# A nanobody against a bacterial exonuclease-like domain

The target, a bacterial protein annotated as containing a predicted 3'-5' exonuclease PolB-like domain: MSTQKLVFDIETIGVDFDALDNTTQDVLTRWIKKESAGETEYKEALRELKEGLGFSPLTGEIVAIGVLDVDKNQGAVYFQAPGENIKEFSEDNIKFKQMTEKEMLENFWTGAKEYSEFITFNGRGFDAPFLMIRSAIYGIKPTKDLMEGK

The starting nanobody (VHH): QVQLQESGGGLVQAGSSLRLACAATGSSLSNYYVGWYRQAPGKQRGMVAIIYTDGETRYADSVKGRFTISRDNAKNTVYLQMNSLKPEDTATYYCHAVLENDDDFSSSNWGYWGQGTQVTVSS

The site spans target strands carrying L6, V67, Q74, Y78, K95 and K97, a helical stretch from N107 to E114, and an edge around K87 and E88. The binder's CDR3 lies across the strands and helix, while CDR1 and CDR2 meet the edge. Numbering is sequential along each chain, with no antibody scheme applied.

All structures and binding outcomes here are computed, and none has been measured. Each candidate is made from and compared with the reference, the best design so far. Edits always name binder residues.

## The K87 edge and the first half of CDR3

Binder D54, in CDR2, forms a salt bridge with target K87. Does D54G weaken binding?

No, predicted binding looks unaffected, and the reference stays. Glycine loses the bridge, but binder E56 already pairs with that lysine and E100 now joins in, which may compensate.

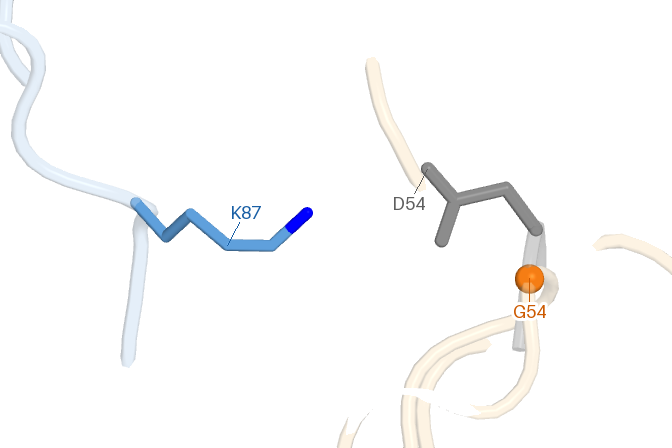
D54G beside target K87, with the old side chain in gray, the new residue in orange and target residues in blue. The close-ups each come from a single predicted structure, whose polar contacts are dashed; only those that persist from model to model count as bonds in the text.

Consider D104Q, where the aspartate rests against target T110 and hydrogen-bonds through its backbone to target N107. Does it raise, lower or preserve binding?

It raises predicted binding and becomes the reference. Glutamine keeps the T110 contact and hydrogen-bonds to target N107 and the backbone of target G111. Its longer reach and ability to donate hydrogen bonds probably suit this helix.

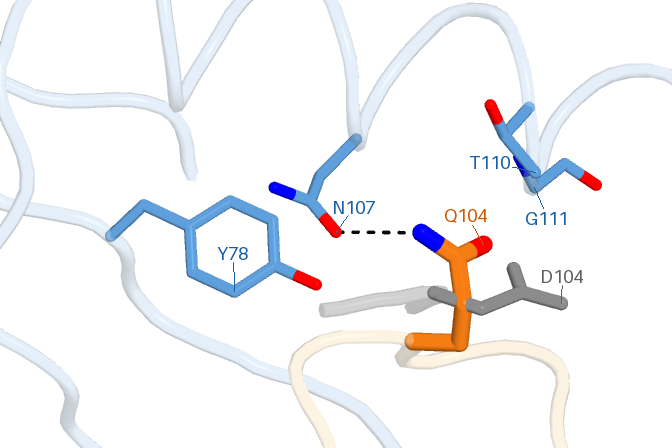
D104Q with target Y78, N107, T110 and G111.

Binder L99 grazes target E88, and the backbone of binder N101 hydrogen-bonds to it. Is L99P/N101Y likely to make the binder stickier?

No, it is predicted to be less sticky and is dropped. Proline only brushes target K95, tyrosine finds no lasting partner, and nearby backbone bonds to target K95 and Y78 disappear. Proline may distort the loop, though either edit could be responsible.

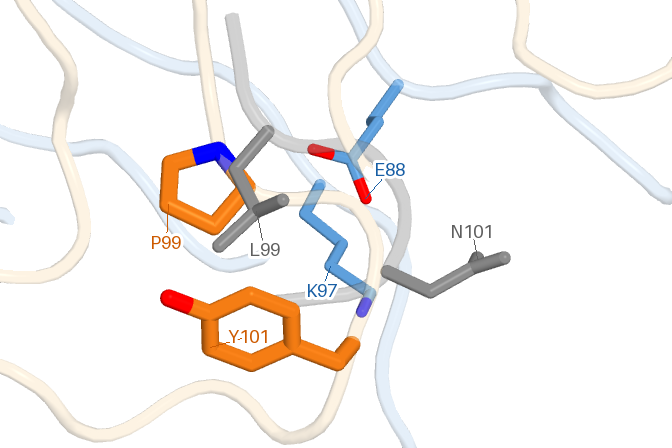
L99P/N101Y with target E88 and K97.

## The aromatic residues of CDR3

Binder W110 lies against target Q74, N93 and K95. Does W110F weaken binding?

Yes, in the prediction it does, so the reference stands. Phenylalanine sits instead against target D69, Q74, G75 and A76, and binder N101 loses its bond to target E88. The smaller ring may let the loop settle less favorably.

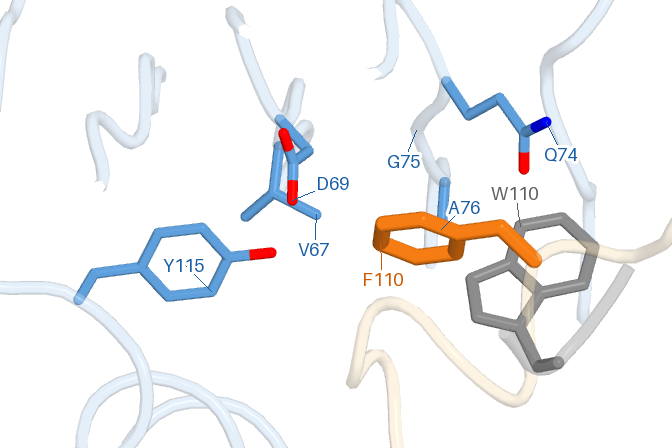
W110F, with the old binder laid onto the new pose, beside target V67, D69, Q74, G75, A76 and Y115.

Consider F105V, at a ring surrounded by target L6, V67, Y78, F108, G111 and Y115. What happens to binding?

Predicted binding falls, and the edit is discarded. Valine reaches only L6, V67 and Y78, probably leaving this largely hydrophobic pocket underfilled on its helical side.

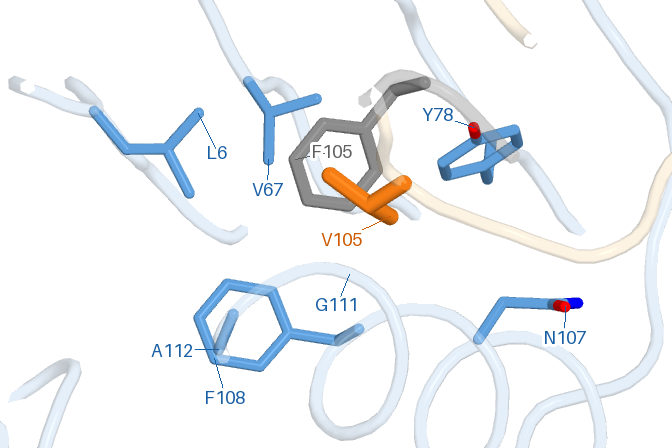
F105V with target L6, V67, Y78, N107, F108, G111 and A112.

Binder D102 makes a backbone hydrogen bond to target K95, while W110 touches target Q74, N93 and K95. Is D102Y/W110F likely to make the binder stickier?

Yes, it is predicted to be stickier and becomes the reference. Y102 keeps the backbone bond, F110 contacts Q74 and K95, and binder L99 adds a backbone bond to K95. Since W110F alone scored as a loss, tyrosine seems to help, by itself or through the pairing.

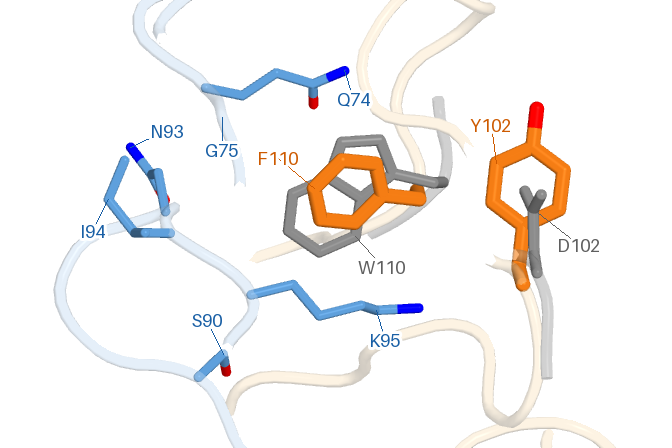
D102Y/W110F with target Q74, G75, S90, N93, I94 and K95.

## CDR3 along the helix and beside Q74

Binder S106 nestles against target G111, E114 and Y115. Does S106A weaken binding?

No, it strengthens predicted binding and is carried forward. Alanine touches the same residues, so new contacts do not explain the gain. Perhaps this snug spot is better without a hydroxyl that must shed its water.

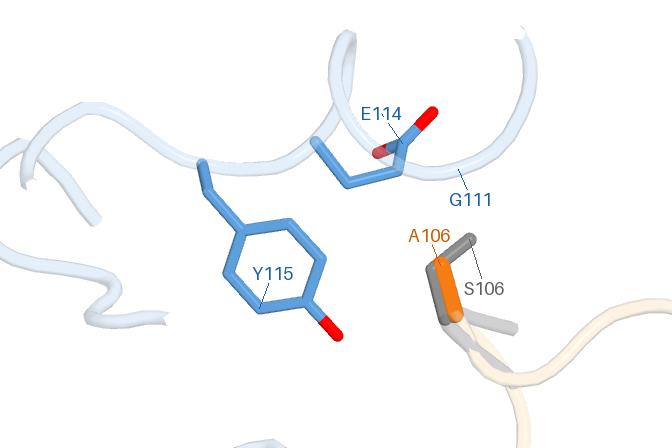
S106A with target G111, E114 and Y115.

Consider G111I, where the binder's glycine only skims target Q74. Does binding rise, fall or hold?

It holds in the prediction, and the reference is unchanged. Isoleucine contacts target N93 and I94 and makes a backbone bond to Q74, but these additions bring no clear benefit.

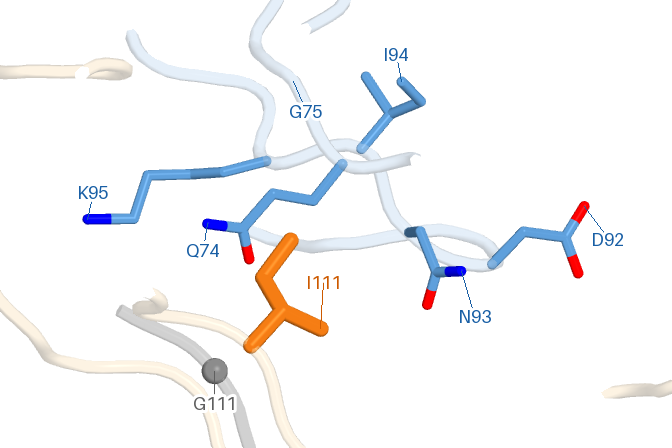
G111I with target Q74, G75, D92, N93, I94 and K95.

The backbones of binder S107 and S108 bond to target K72 and Q74 respectively, and binder G111 skims Q74. Is S107E/S108Q/G111I likely to make the binder stickier?

Yes, the modelled binder is stickier, and all three edits enter the reference. I111 lies against target Q74, N93 and I94, while E107 has no persistent partner and Q108 just brushes K72. Because G111I alone was neutral, the other edits probably matter, although their contacts do not show how.

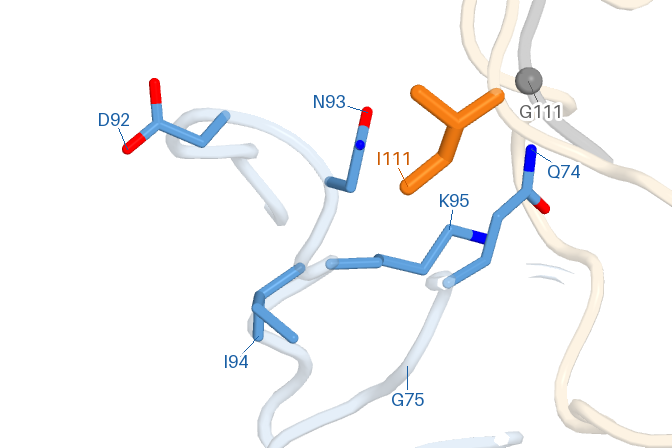
G111I with target Q74, G75, D92, N93, I94 and K95.

## Across the strands and the K87 edge

Binder Y102 meets target K95 through a backbone hydrogen bond. Does reverting it with Y102D weaken binding?

Yes, predicted binding weakens, so tyrosine stays. Aspartate keeps the same bond, leaving no direct explanation. Tyrosine may help through loop shape or by removing a charge.

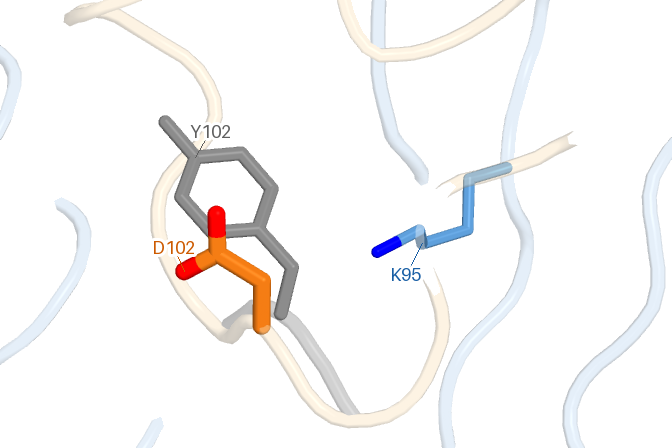
Y102D with target K95.

Consider Y33R/Y52R/L99A. Binder Y33 covers target E88 and F89, Y52 leans on target K87 and bonds to the E88 backbone, and L99 makes a backbone bond to target K95. Which way does binding go?

Predicted binding drops sharply, and the candidate is rejected. R33 gains a salt bridge with E88 and A99 keeps the backbone bond, but R52 puts positive charge beside K87, and binder E100 ends up near E88. Repulsion and the loss of both rings are plausible causes, though the edits are not separated.

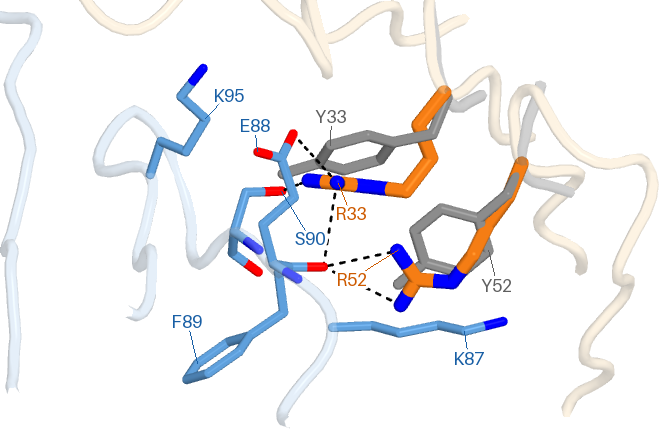
Y33R and Y52R with target K87, E88, F89, S90 and K95.

Binder Y33 rests on target E88 and F89, and binder F110 on target Q74, G75 and K95. Is Y33D/F110L likely to make the binder stickier?

No, it is predicted to be far less sticky and is dropped. The complex is too uncertain for its contacts to be read. Aspartate might repel E88, and leucine might cover the strands poorly.

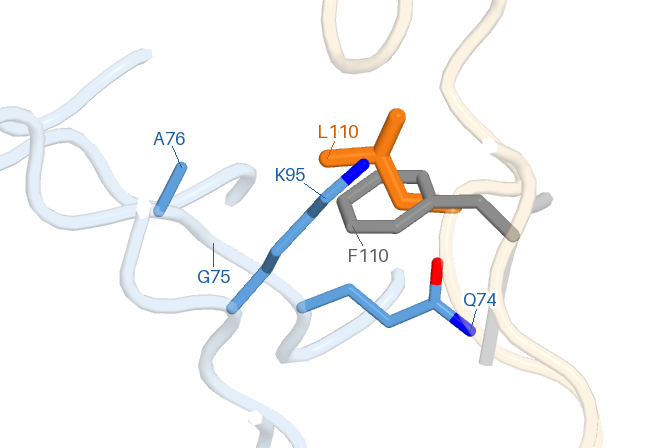
F110L with target Q74, G75, A76 and K95.

Besides touching target Q74, G75 and K95, binder F110 makes a backbone bond to Q74. Does F110S weaken binding?

Yes, by a large margin in the prediction, so F110 remains. Serine hydrogen-bonds to K95 but gives up the ring's contacts and the Q74 bond. One polar link apparently cannot replace that broad surface.

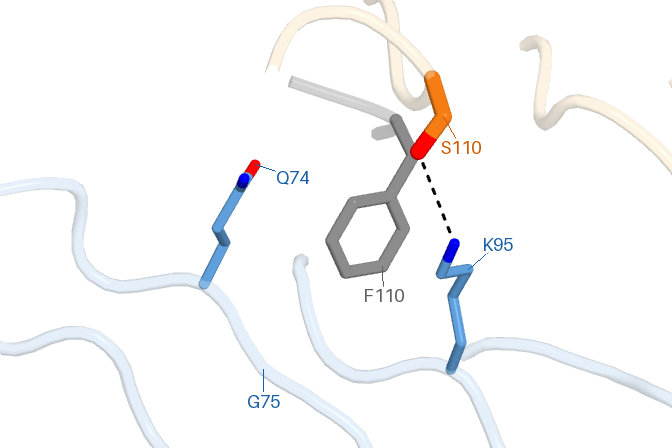
F110S with target Q74, G75 and K95.

Consider L99I/Y102N/F105Y. Binder L99 and Y102 make backbone bonds to target K95, and F105 fills the pocket between strands and helix. Is binding raised, lowered or preserved?

It is lowered in the model, and the reference stands. The K95 bonds persist, and Y105 keeps the pocket contacts while adding bonds to the backbones of target F108 and A112. Burying a hydroxyl may be costly, but losing Y102, which hurt before, could also explain the result.

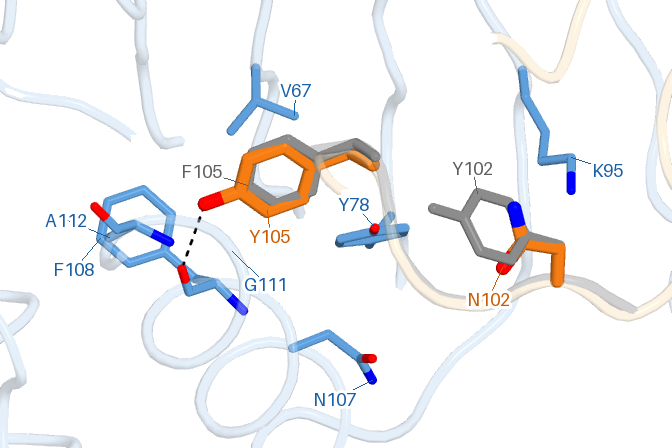
Y102N and F105Y with target V67, Y78, K95, N107, F108, G111 and A112.

The backbone of binder N101 bonds to target E88. Is N101R likely to make the binder stickier?

No, predicted binding is about the same, and the edit is not kept. Arginine retains the bond without forming a salt bridge, suggesting that the main chain does the work here.

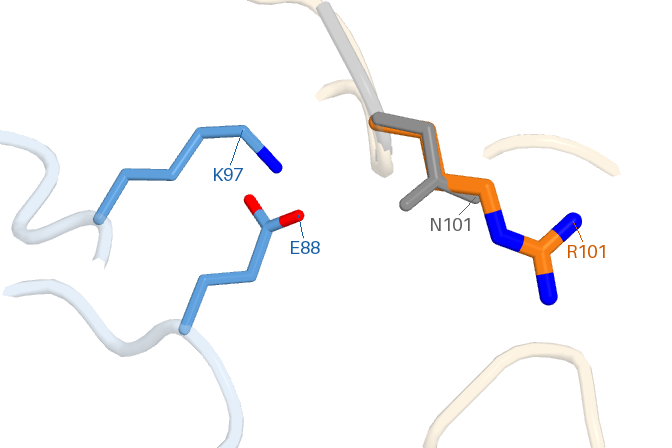
N101R with target E88 and K97.

## Around the target's lysines and Q74

Binder Y52 leans on target K87, D103 forms a salt bridge with target K97, and I111 touches target Q74, N93 and I94. Does Y52D/D103K/I111L weaken binding?

Yes, predicted binding is far weaker, and the candidate is discarded. No reliable arrangement of the complex emerges. Placing lysine opposite K97 is a plausible problem, as is losing the Y52 ring, but neither is isolated.

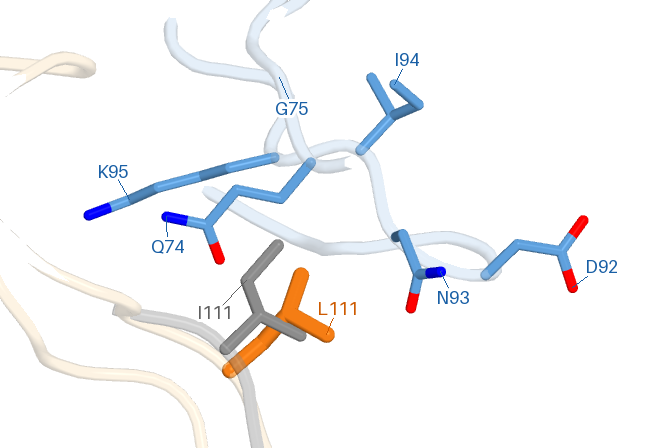
I111L with target Q74, G75, D92, N93, I94 and K95.

Consider I111G, which removes the side chain lying against target Q74, N93 and I94. What becomes of binding?

Predicted binding is preserved, and the reference keeps isoleucine. Glycine only grazes Q74, while binder F105 picks up contacts with target Q74 and G75. As with the opposite edit, the isoleucine seems dispensable.

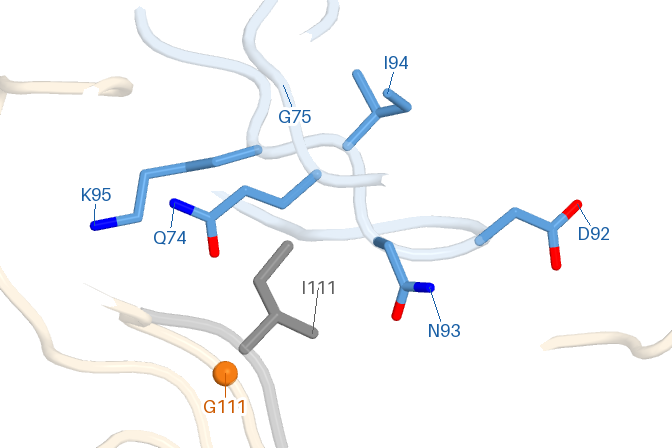
I111G with target Q74, G75, D92, N93, I94 and K95.

The ring of binder F110 spans target Q74, G75 and K95. Is F110E likely to make the binder stickier?

No, it is predicted to be much less sticky and is rejected. Glutamate hardly reaches Q74 and forms no bridge with K95, and binder I111 loses its hold on Q74. As with serine, the missing ring is the likely cause.

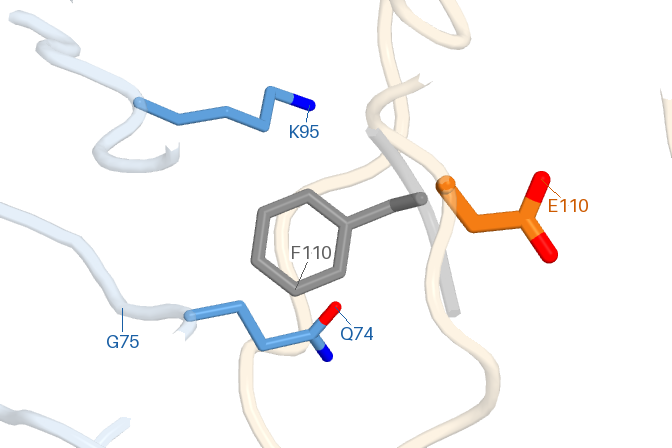
F110E with target Q74, G75 and K95.

## What the site favors

The best design carries D102Y/D104Q/W110F/S106A/S107E/S108Q/G111I. It is predicted to bind far better than the start, with a confidently modelled interface.

Its sequence: QVQLQESGGGLVQAGSSLRLACAATGSSLSNYYVGWYRQAPGKQRGMVAIIYTDGETRYADSVKGRFTISRDNAKNTVYLQMNSLKPEDTATYYCHAVLENYDQFAEQNFIYWGQGTQVTVSS

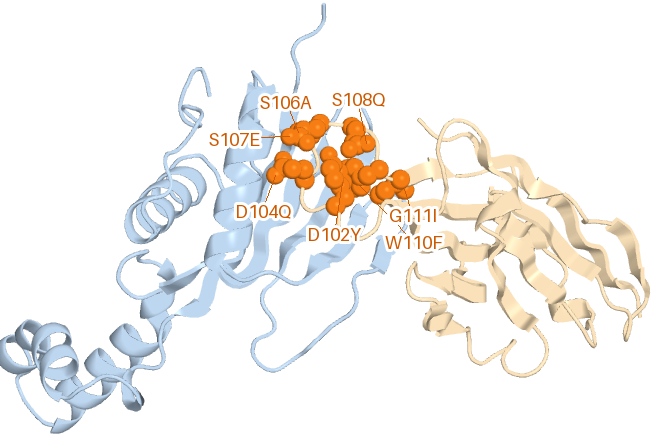
The final complex, with the target in pale blue, the binder in pale orange and side chains that differ from the start as orange spheres.

The predictions favor two aromatic anchors in CDR3: phenylalanine at binder 105, filling the pocket between strands and helix, and a ring at 110, over target Q74, G75 and K95. Phenylalanine at 110 is favored together with tyrosine at 102. Against the helix, they prefer glutamine at binder 104 and alanine at 106. E107 and Q108 belong to a favorable combination, with their separate roles unresolved.

Binder Y33 and Y52 at the K87 edge, and D103 opposite target K97, look worth keeping, although they were changed only alongside other edits. Binder positions 54, 101 and 111 tolerate the single edits tried.

The predictions argue against shrinking the side chain at 105, putting a small polar or acidic residue at 110, and, less certainly, placing positive charge beside target K87 or K97. An added hydrogen bond or salt bridge does not by itself mean better predicted binding.